User: The target is the toxin RelE from Embleya: MSYLVVYDAPAARQKAGLPQPAVAALNDLESALERDPWSVGGRMHSGLKTMREVAFGAFGFITFVIEDNRVRVSVMNVVWTG
The starting minibinder is: EEEAKFERFLALYRRLLRRGNGNSPLFQLVSQLINLANTFRYLRQRRGDDDDDDEEEAEEARREARRFSRSGNAAIAALARAVLALA

A model of the two together, with the target as the first chain:
């Protein structure tokens, strides 16, 4: 376990509103981010080179920024369409 | 108030996602625009911490968002204007 996963304020509010199946799937994703965020999801075509997007569960995705200098992942947005 | 601006962006974004789920080109454009919105939000958090590279990244993101604001697709142009309000 290496990276600390933190949530930006809007993302934290989005996470707090998720139904239980989404929470369970997001918890699994958080564990993967902690271990190796560079192996999770893919780089976006626009925006920062360190910003990535990944799906979780059946209806979710998040956007996050990898901060290697702080050994941290900042989650910027949490979306659940289900 | 930055949170209000982002919430307005998200409202437009969610509406487009629901309407455009079968439209791959529209979906790709909408995804790029949320990336630009999140880029501005992230760089704003870091404002004053560091680094000349952040200004270059912000300027590039502004140029990209302005290009989208000139889209012939009115929904994309409106979403891009909401992104620029975050810049």
């Amino acid at each position: 376990m290496s990276y600390l996963v933190v949530y930006d304020a809007p993302a934290a509010r989005q996470k707090a509103g998720l139904p239980q199946p989404a929470v369970a799937a997001l918890n699994d994703l958080e564990s993967a981010l902690e271990r190796d965020p560079w192996s999770v999801g893919g780089r976006m075509h626009s925006g920062l080179k360190t910003m990535r997007e990944v799906a979780f569960g059946a209806f979710g995705f998040i956007t996050f920024v990898i901060e290697d200098n702080r050994v941290r992942v900042s989650v910027m947005n949490v979306v659940w369409t289900g | 108030e930055e949170e209000a601006k982002f919430e307005r962006f998200l409202a437009l974004y969610r509406r487009l996602l629901r309407r455009g789920n079968g439209n791959s080109p529209l979906f790709q454009l909408v995804s790029q625009l949320i990336n630009l919105a999140n880029t501005f939000r992230y760089l704003r958090q870091r404002r004053g911490d560091d680094d000349d590279d952040d200004e270059e990244e912000a300027e590039e993101a502004r140029r990209e968002a302005r290009r989208f604001s000139r889209s012939g697709n009115a929904a994309i142009a409106a979403l891009a204007r909401a992104v620029l309000a975050l810049a």
Where does it sit?

Advisor: Mainly its second helix lies across the target's strands, around M51, V65 and M76, and the loop holding S46 and L48. Its first helix reaches target P10 and R13. All structures here are models, so every effect on binding is computed, not measured.

User: What do the binder mutations R41M and E64T do?

Advisor: R41 forms a salt bridge with target D8, rests against P10 and M76, and hydrogen-bonds to M76's backbone; E64 touches target S46. The pair is predicted to destabilize the complex. No reliable binding position emerges, and either mutation could be responsible.

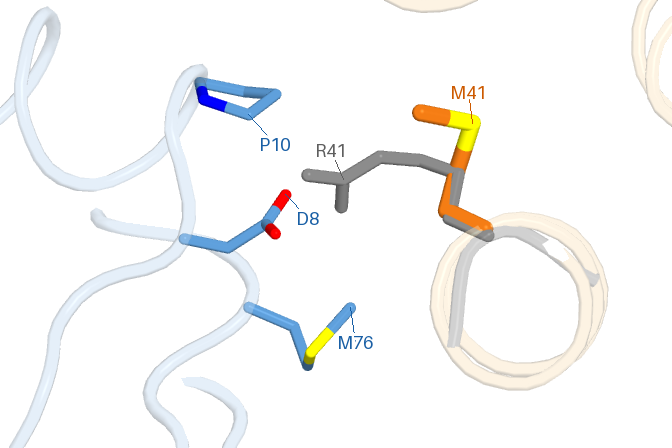
R41M near target D8, P10 and M76, with the old side chain gray, the new one orange and target residues blue. Each close-up shows one of several predicted models, with close polar atoms joined by dashes; the description keeps to bonds found in a majority of the models.

User: And R14Q?

Advisor: Binder R14 only grazes target Q14. Predicted stability is about unchanged. The glutamine makes no lasting contact, suggesting little rests on this position.

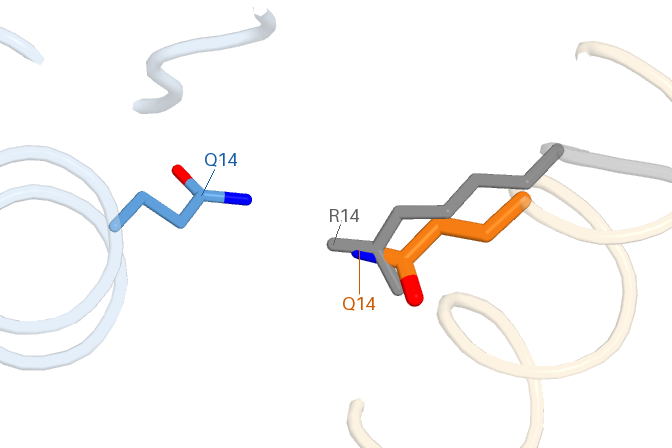
R14Q near target Q14.

User: What about S31K with R41Y?

Advisor: S31 brushes target M44, while R41 pairs with D8. This variant is predicted to leave stability much as it is. Y41 keeps only the P10 contact and binder Q45 loses its bond to D8, but K31 forms a salt bridge with target E53 and binder N38 bonds to T63. Gains may offset losses.

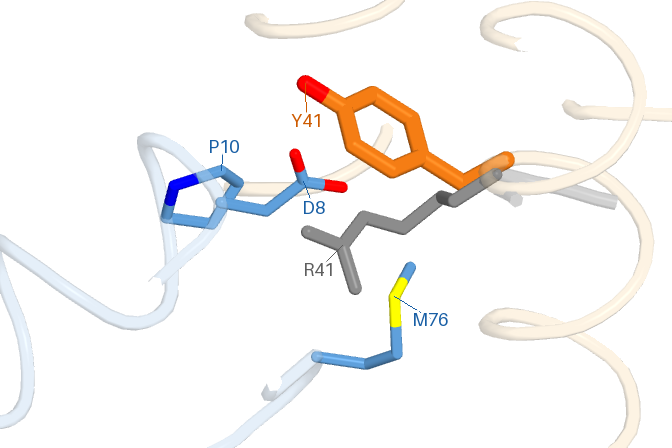
R41Y near target D8, P10 and M76.

User: E57D alone?

Advisor: E57, in the third helix, lies against target L48. Shortening it has little predicted effect. D57 still reaches L48, though binder L43 no longer does, so the extra length seems unnecessary.

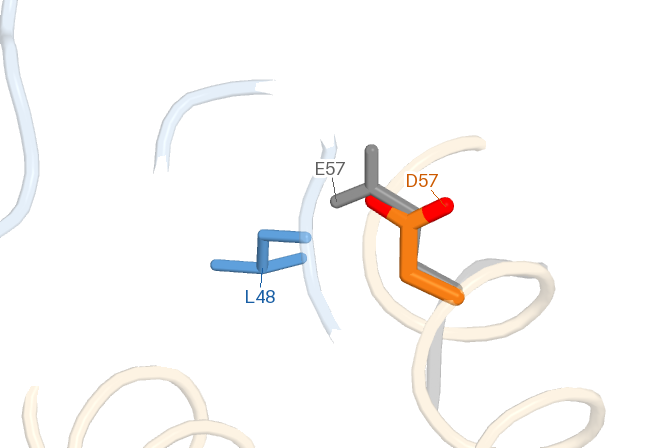
E57D near target L48.

User: How about E1D and L36Q?

Advisor: E1 has no regular partner, and L36 rests on target S46. The complex is predicted to be about as stable as before. D1 stays free, Q36 just skims S46, and binder E57 picks up target K49. The leucine appears dispensable here.

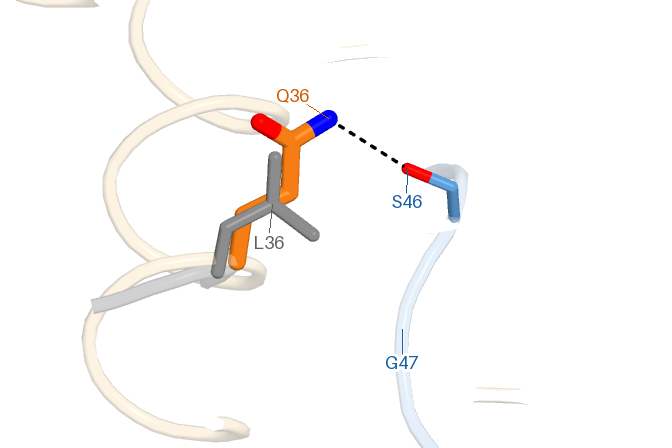
L36Q near target S46 and G47.

User: T39Y with R41L?

Advisor: T39 sits against target L48 and hydrogen-bonds to its backbone; R41 engages D8, P10 and M76. Together they are predicted to destabilize the complex severely, leaving no dependable pose. Tyrosine may crowd the loop, and leucine cannot form a salt bridge, but their effects are inseparable.

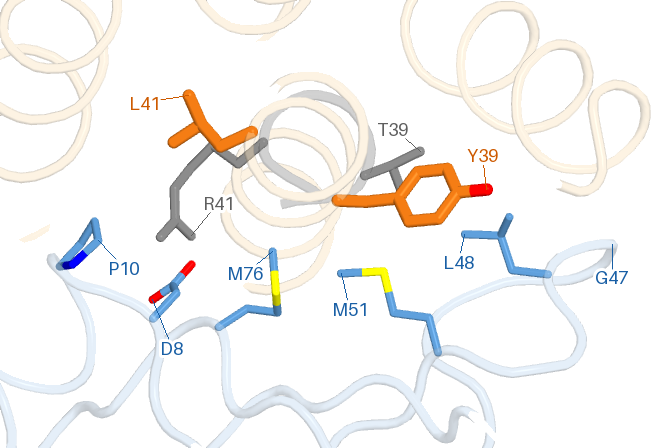
T39Y and R41L near target D8, P10, L48 and M76.

User: And S31V with L36Q?

Advisor: S31 lightly touches target M44, and L36 contacts S46. This combination is predicted to destabilize the complex, and the binder's placement becomes uncertain. Since L36Q is tolerated alongside E1D, suspicion falls on valine, a poor helix former, or on the pairing.

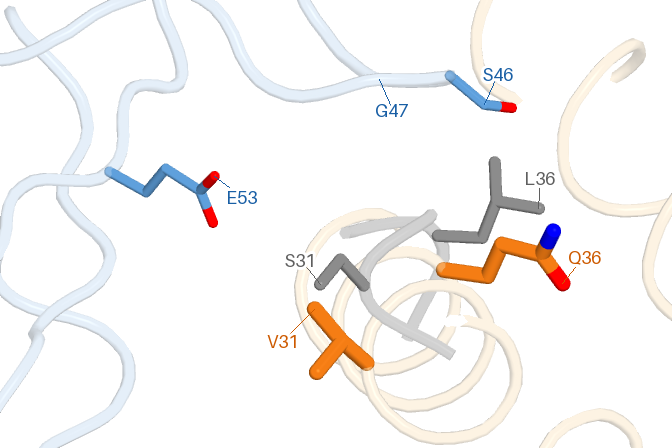
L36Q and S31V near target S46, G47 and E53.

User: E3K with E57D?

Advisor: E3 makes a salt bridge with target R13, and E57 touches L48. Predicted stability hardly moves. The bridge disappears and binder F6 leaves P10, while D57 keeps L48 and binder Q32 gains a backbone hydrogen bond with S46. That bridge looks expendable.

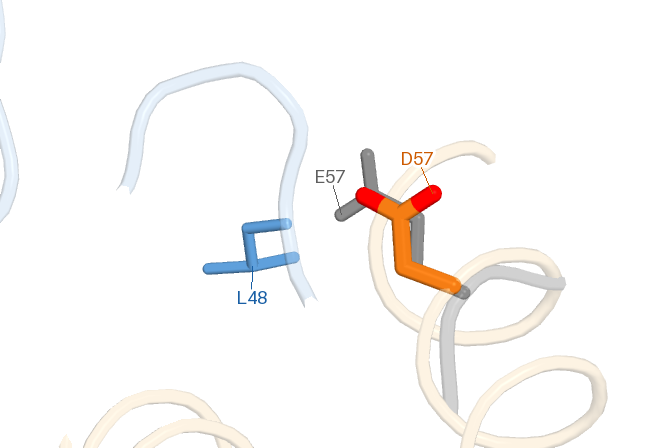
E57D near target L48.

User: What about N35I with E57D?

Advisor: N35, in the second helix, contacts target M44, and E57 contacts L48. The variant is predicted to stabilize the complex and becomes the incumbent, our best so far. I35 touches M44, S46 and M51, and D57 retains L48. Binder F6 also meets N77, while S31 bonds to E53 and N38 to T63. As E57D alone is neutral, the likely cause is isoleucine's hydrophobic fit against the methionines.

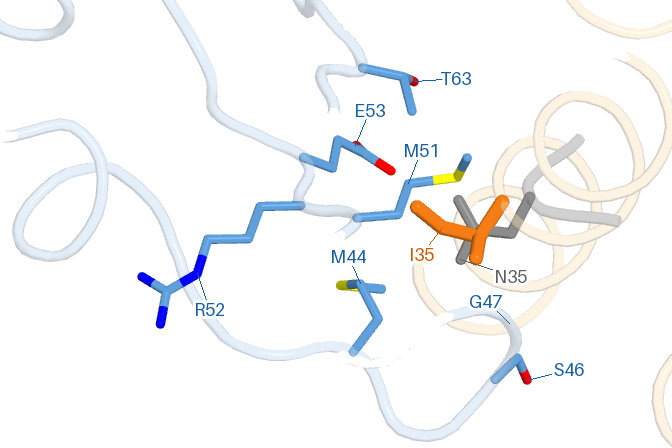
N35I near target M44, S46 and M51.

User: What does Q28D do to that incumbent?

Advisor: Q28, in the second helix, has no persistent target contact. The mutation is predicted to stabilize the complex and is carried forward. D28 has no partner either, but binder T39 and E64 bond to the backbones of target L48 and G47. Meanwhile I35 loses S46, E64 its bond to S46, and N38 its bond to T63. These contacts don't clearly explain the gain.

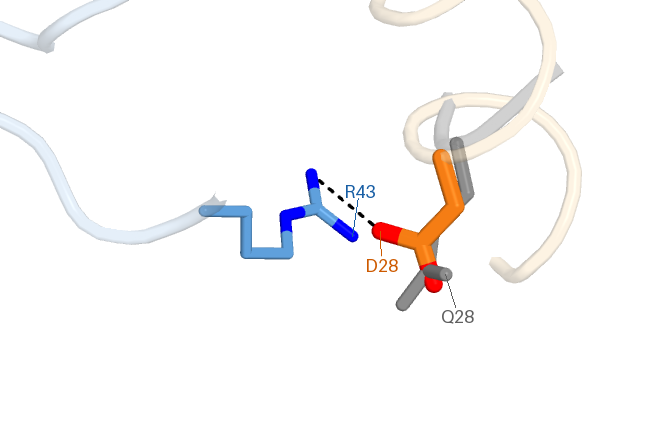
Q28D near target R43.

User: S31K on its own?

Advisor: S31 now hydrogen-bonds to target E53. Lysine is predicted to destabilize the complex, despite lying against E53 and forming a salt bridge. Perhaps the small serine fits this incumbent better; the earlier neutral result involves R41Y and a different background.

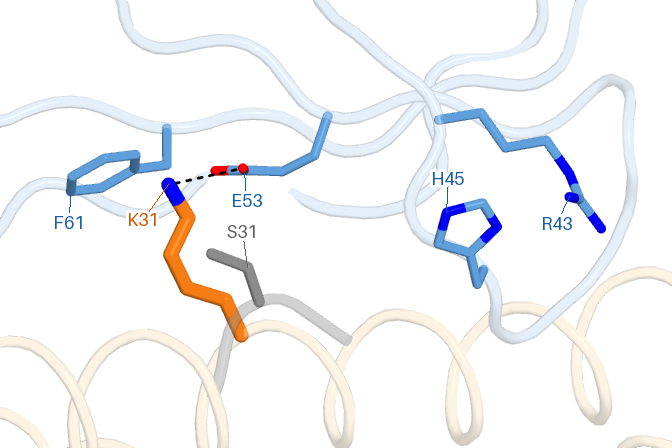
S31K near target E53 and F61.

User: R46N and D49M?

Advisor: Neither binder residue holds a steady target contact. The prediction is that they destabilize the complex. N46 grazes target E67 and R70, and M49 stays free. Binder Q32 and E64 lose their bonds to S46 and G47, though E64 bonds to S46 and R41 touches P10. The cause remains unclear.

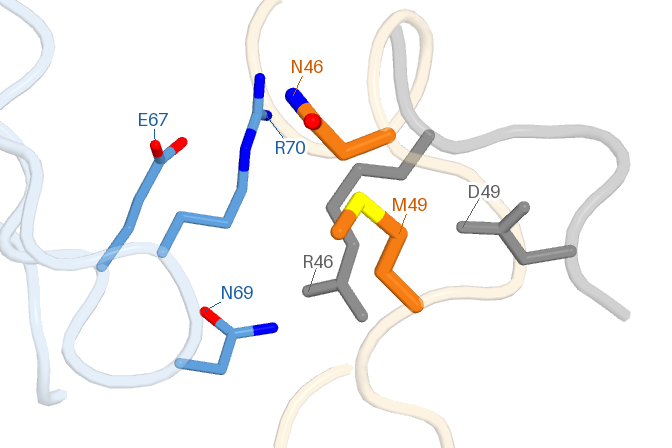
R46N and D49M near target E67, N69 and R70.

User: S31K with E64I?

Advisor: S31 bonds to target E53; E64 touches S46 and bonds to G47's backbone. This pair is predicted to destabilize the complex greatly. K31 bridges to E53 and meets F61, while I64 keeps only S46. Binder Q32 loses its S46 bond, and binder R46 pairs with E67 but nears the like-charged R70. The drop exceeds that of S31K alone, plausibly because isoleucine's side chain cannot hydrogen-bond to the loop.

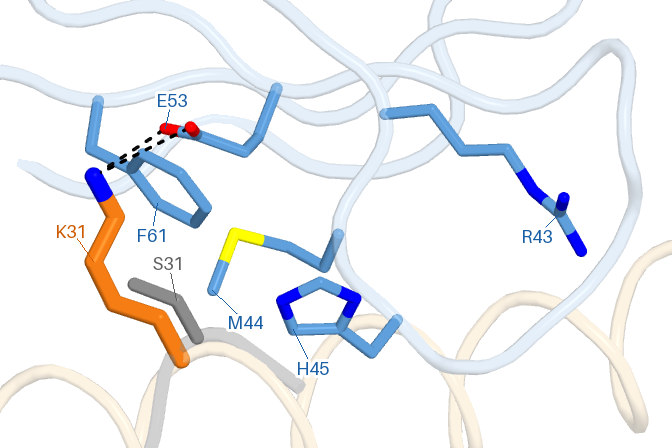
S31K near target M44, E53 and F61.

User: And N38Q?

Advisor: N38 nestles against target M51, T63 and M76. Lengthening it is predicted to destabilize the complex sharply. Q38 loses M76, and binder T39 and E64 lose their bonds to the loop backbone. The extra methylene probably nudges the helix out of its seat.

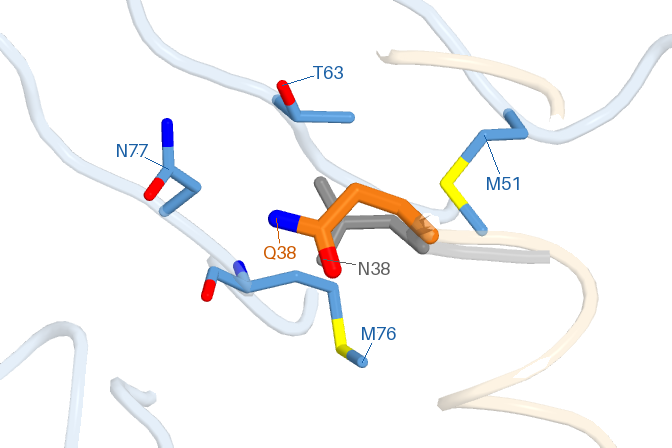
N38Q near target M51, T63 and M76.

User: F6Y with D49M?

Advisor: F6, in the first helix, touches target N77, while D49 has no partner. The variant is predicted to stabilize the complex and becomes the incumbent. Y6 rests on P10 and hydrogen-bonds to M76's backbone; M49 remains free. Binder Y13 bonds to N77 and L17 reaches V79, while N38 leaves T63 and R41 and Q45 lose their bonds to M76 and D8. Tyrosine's hydroxyl may help, but neither mutation is isolated.

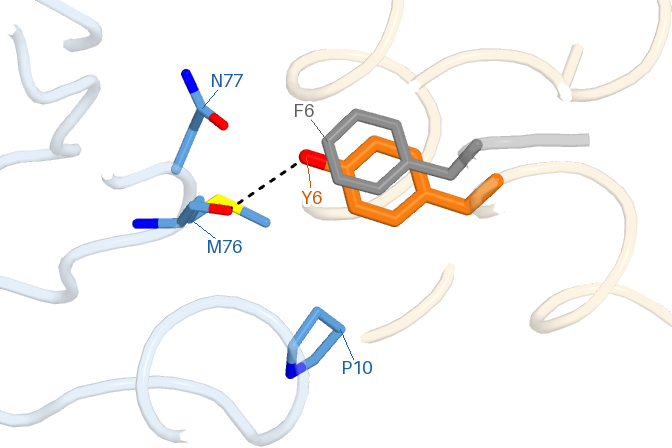
F6Y near target P10, M76 and N77.

User: S31K with Q32D?

Advisor: S31 bonds to target E53, and Q32 touches and bonds to S46. These mutations are predicted to destabilize the complex. K31 bridges to E53, and D32 bonds to the H45 and S46 backbones. The contacts just lost by N38, R41 and Q45 return, but Y6, Y13 and L17 give up their links to M76, N77 and V79. Loosening the first helix may outweigh the gains.

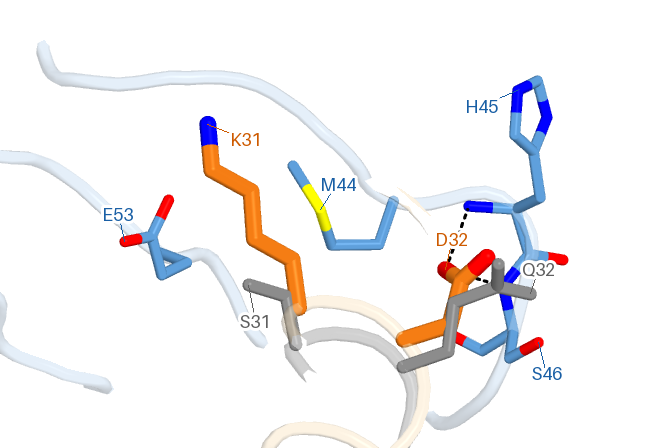
Q32D and S31K near target M44, H45, S46 and E53.

User: Which design comes out best, and what does this target want?

Advisor: The best carries F6Y, Q28D, N35I, D49M and E57D: EEEAKYERFLALYRRLLRRGNGNSPLFDLVSQLIILANTFRYLRQRRGMDDDDDEEDAEEARREARRFSRSGNAAIAALARAVLALA

Its modelled interface is confident, and it is predicted to be far more stable in complex than the start.

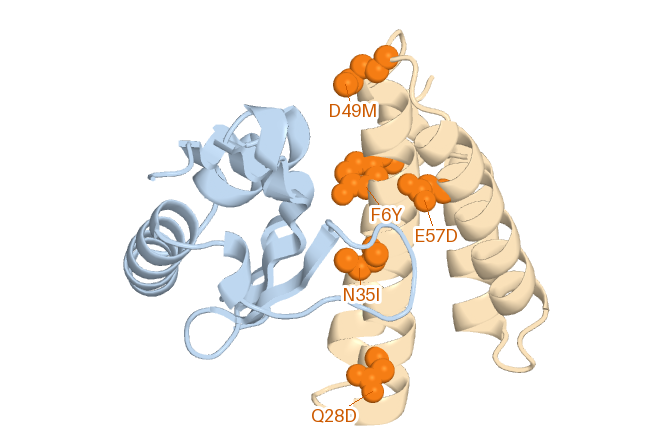
The final complex, with the target pale blue, the binder pale orange and side chains differing from the start as orange spheres.

The predictions favor a close-fitting second helix: hydrophobic I35 against target M51, compact N38 against M51 and M76, and small, polar S31 bonding to E53. Binder Q32, T39 and E64 supply hydrogen bonds to the target's S46–L48 loop. Y42, never varied, covers L48 and V65 and bonds to E67. R41 pairs with D8, although tyrosine is tolerated there alongside S31K. On the first helix, Y6, Y13 and L17 engage target P10, M76, N77 and V79.

They argue against lengthening binder residue 38, placing lysine at 31 once I35 and D28 are present, and combining a bulky 39 with a nonpolar 41. Position 64 seems best kept able to hydrogen-bond to the loop, and a new salt bridge alone is no sign of a more stable complex.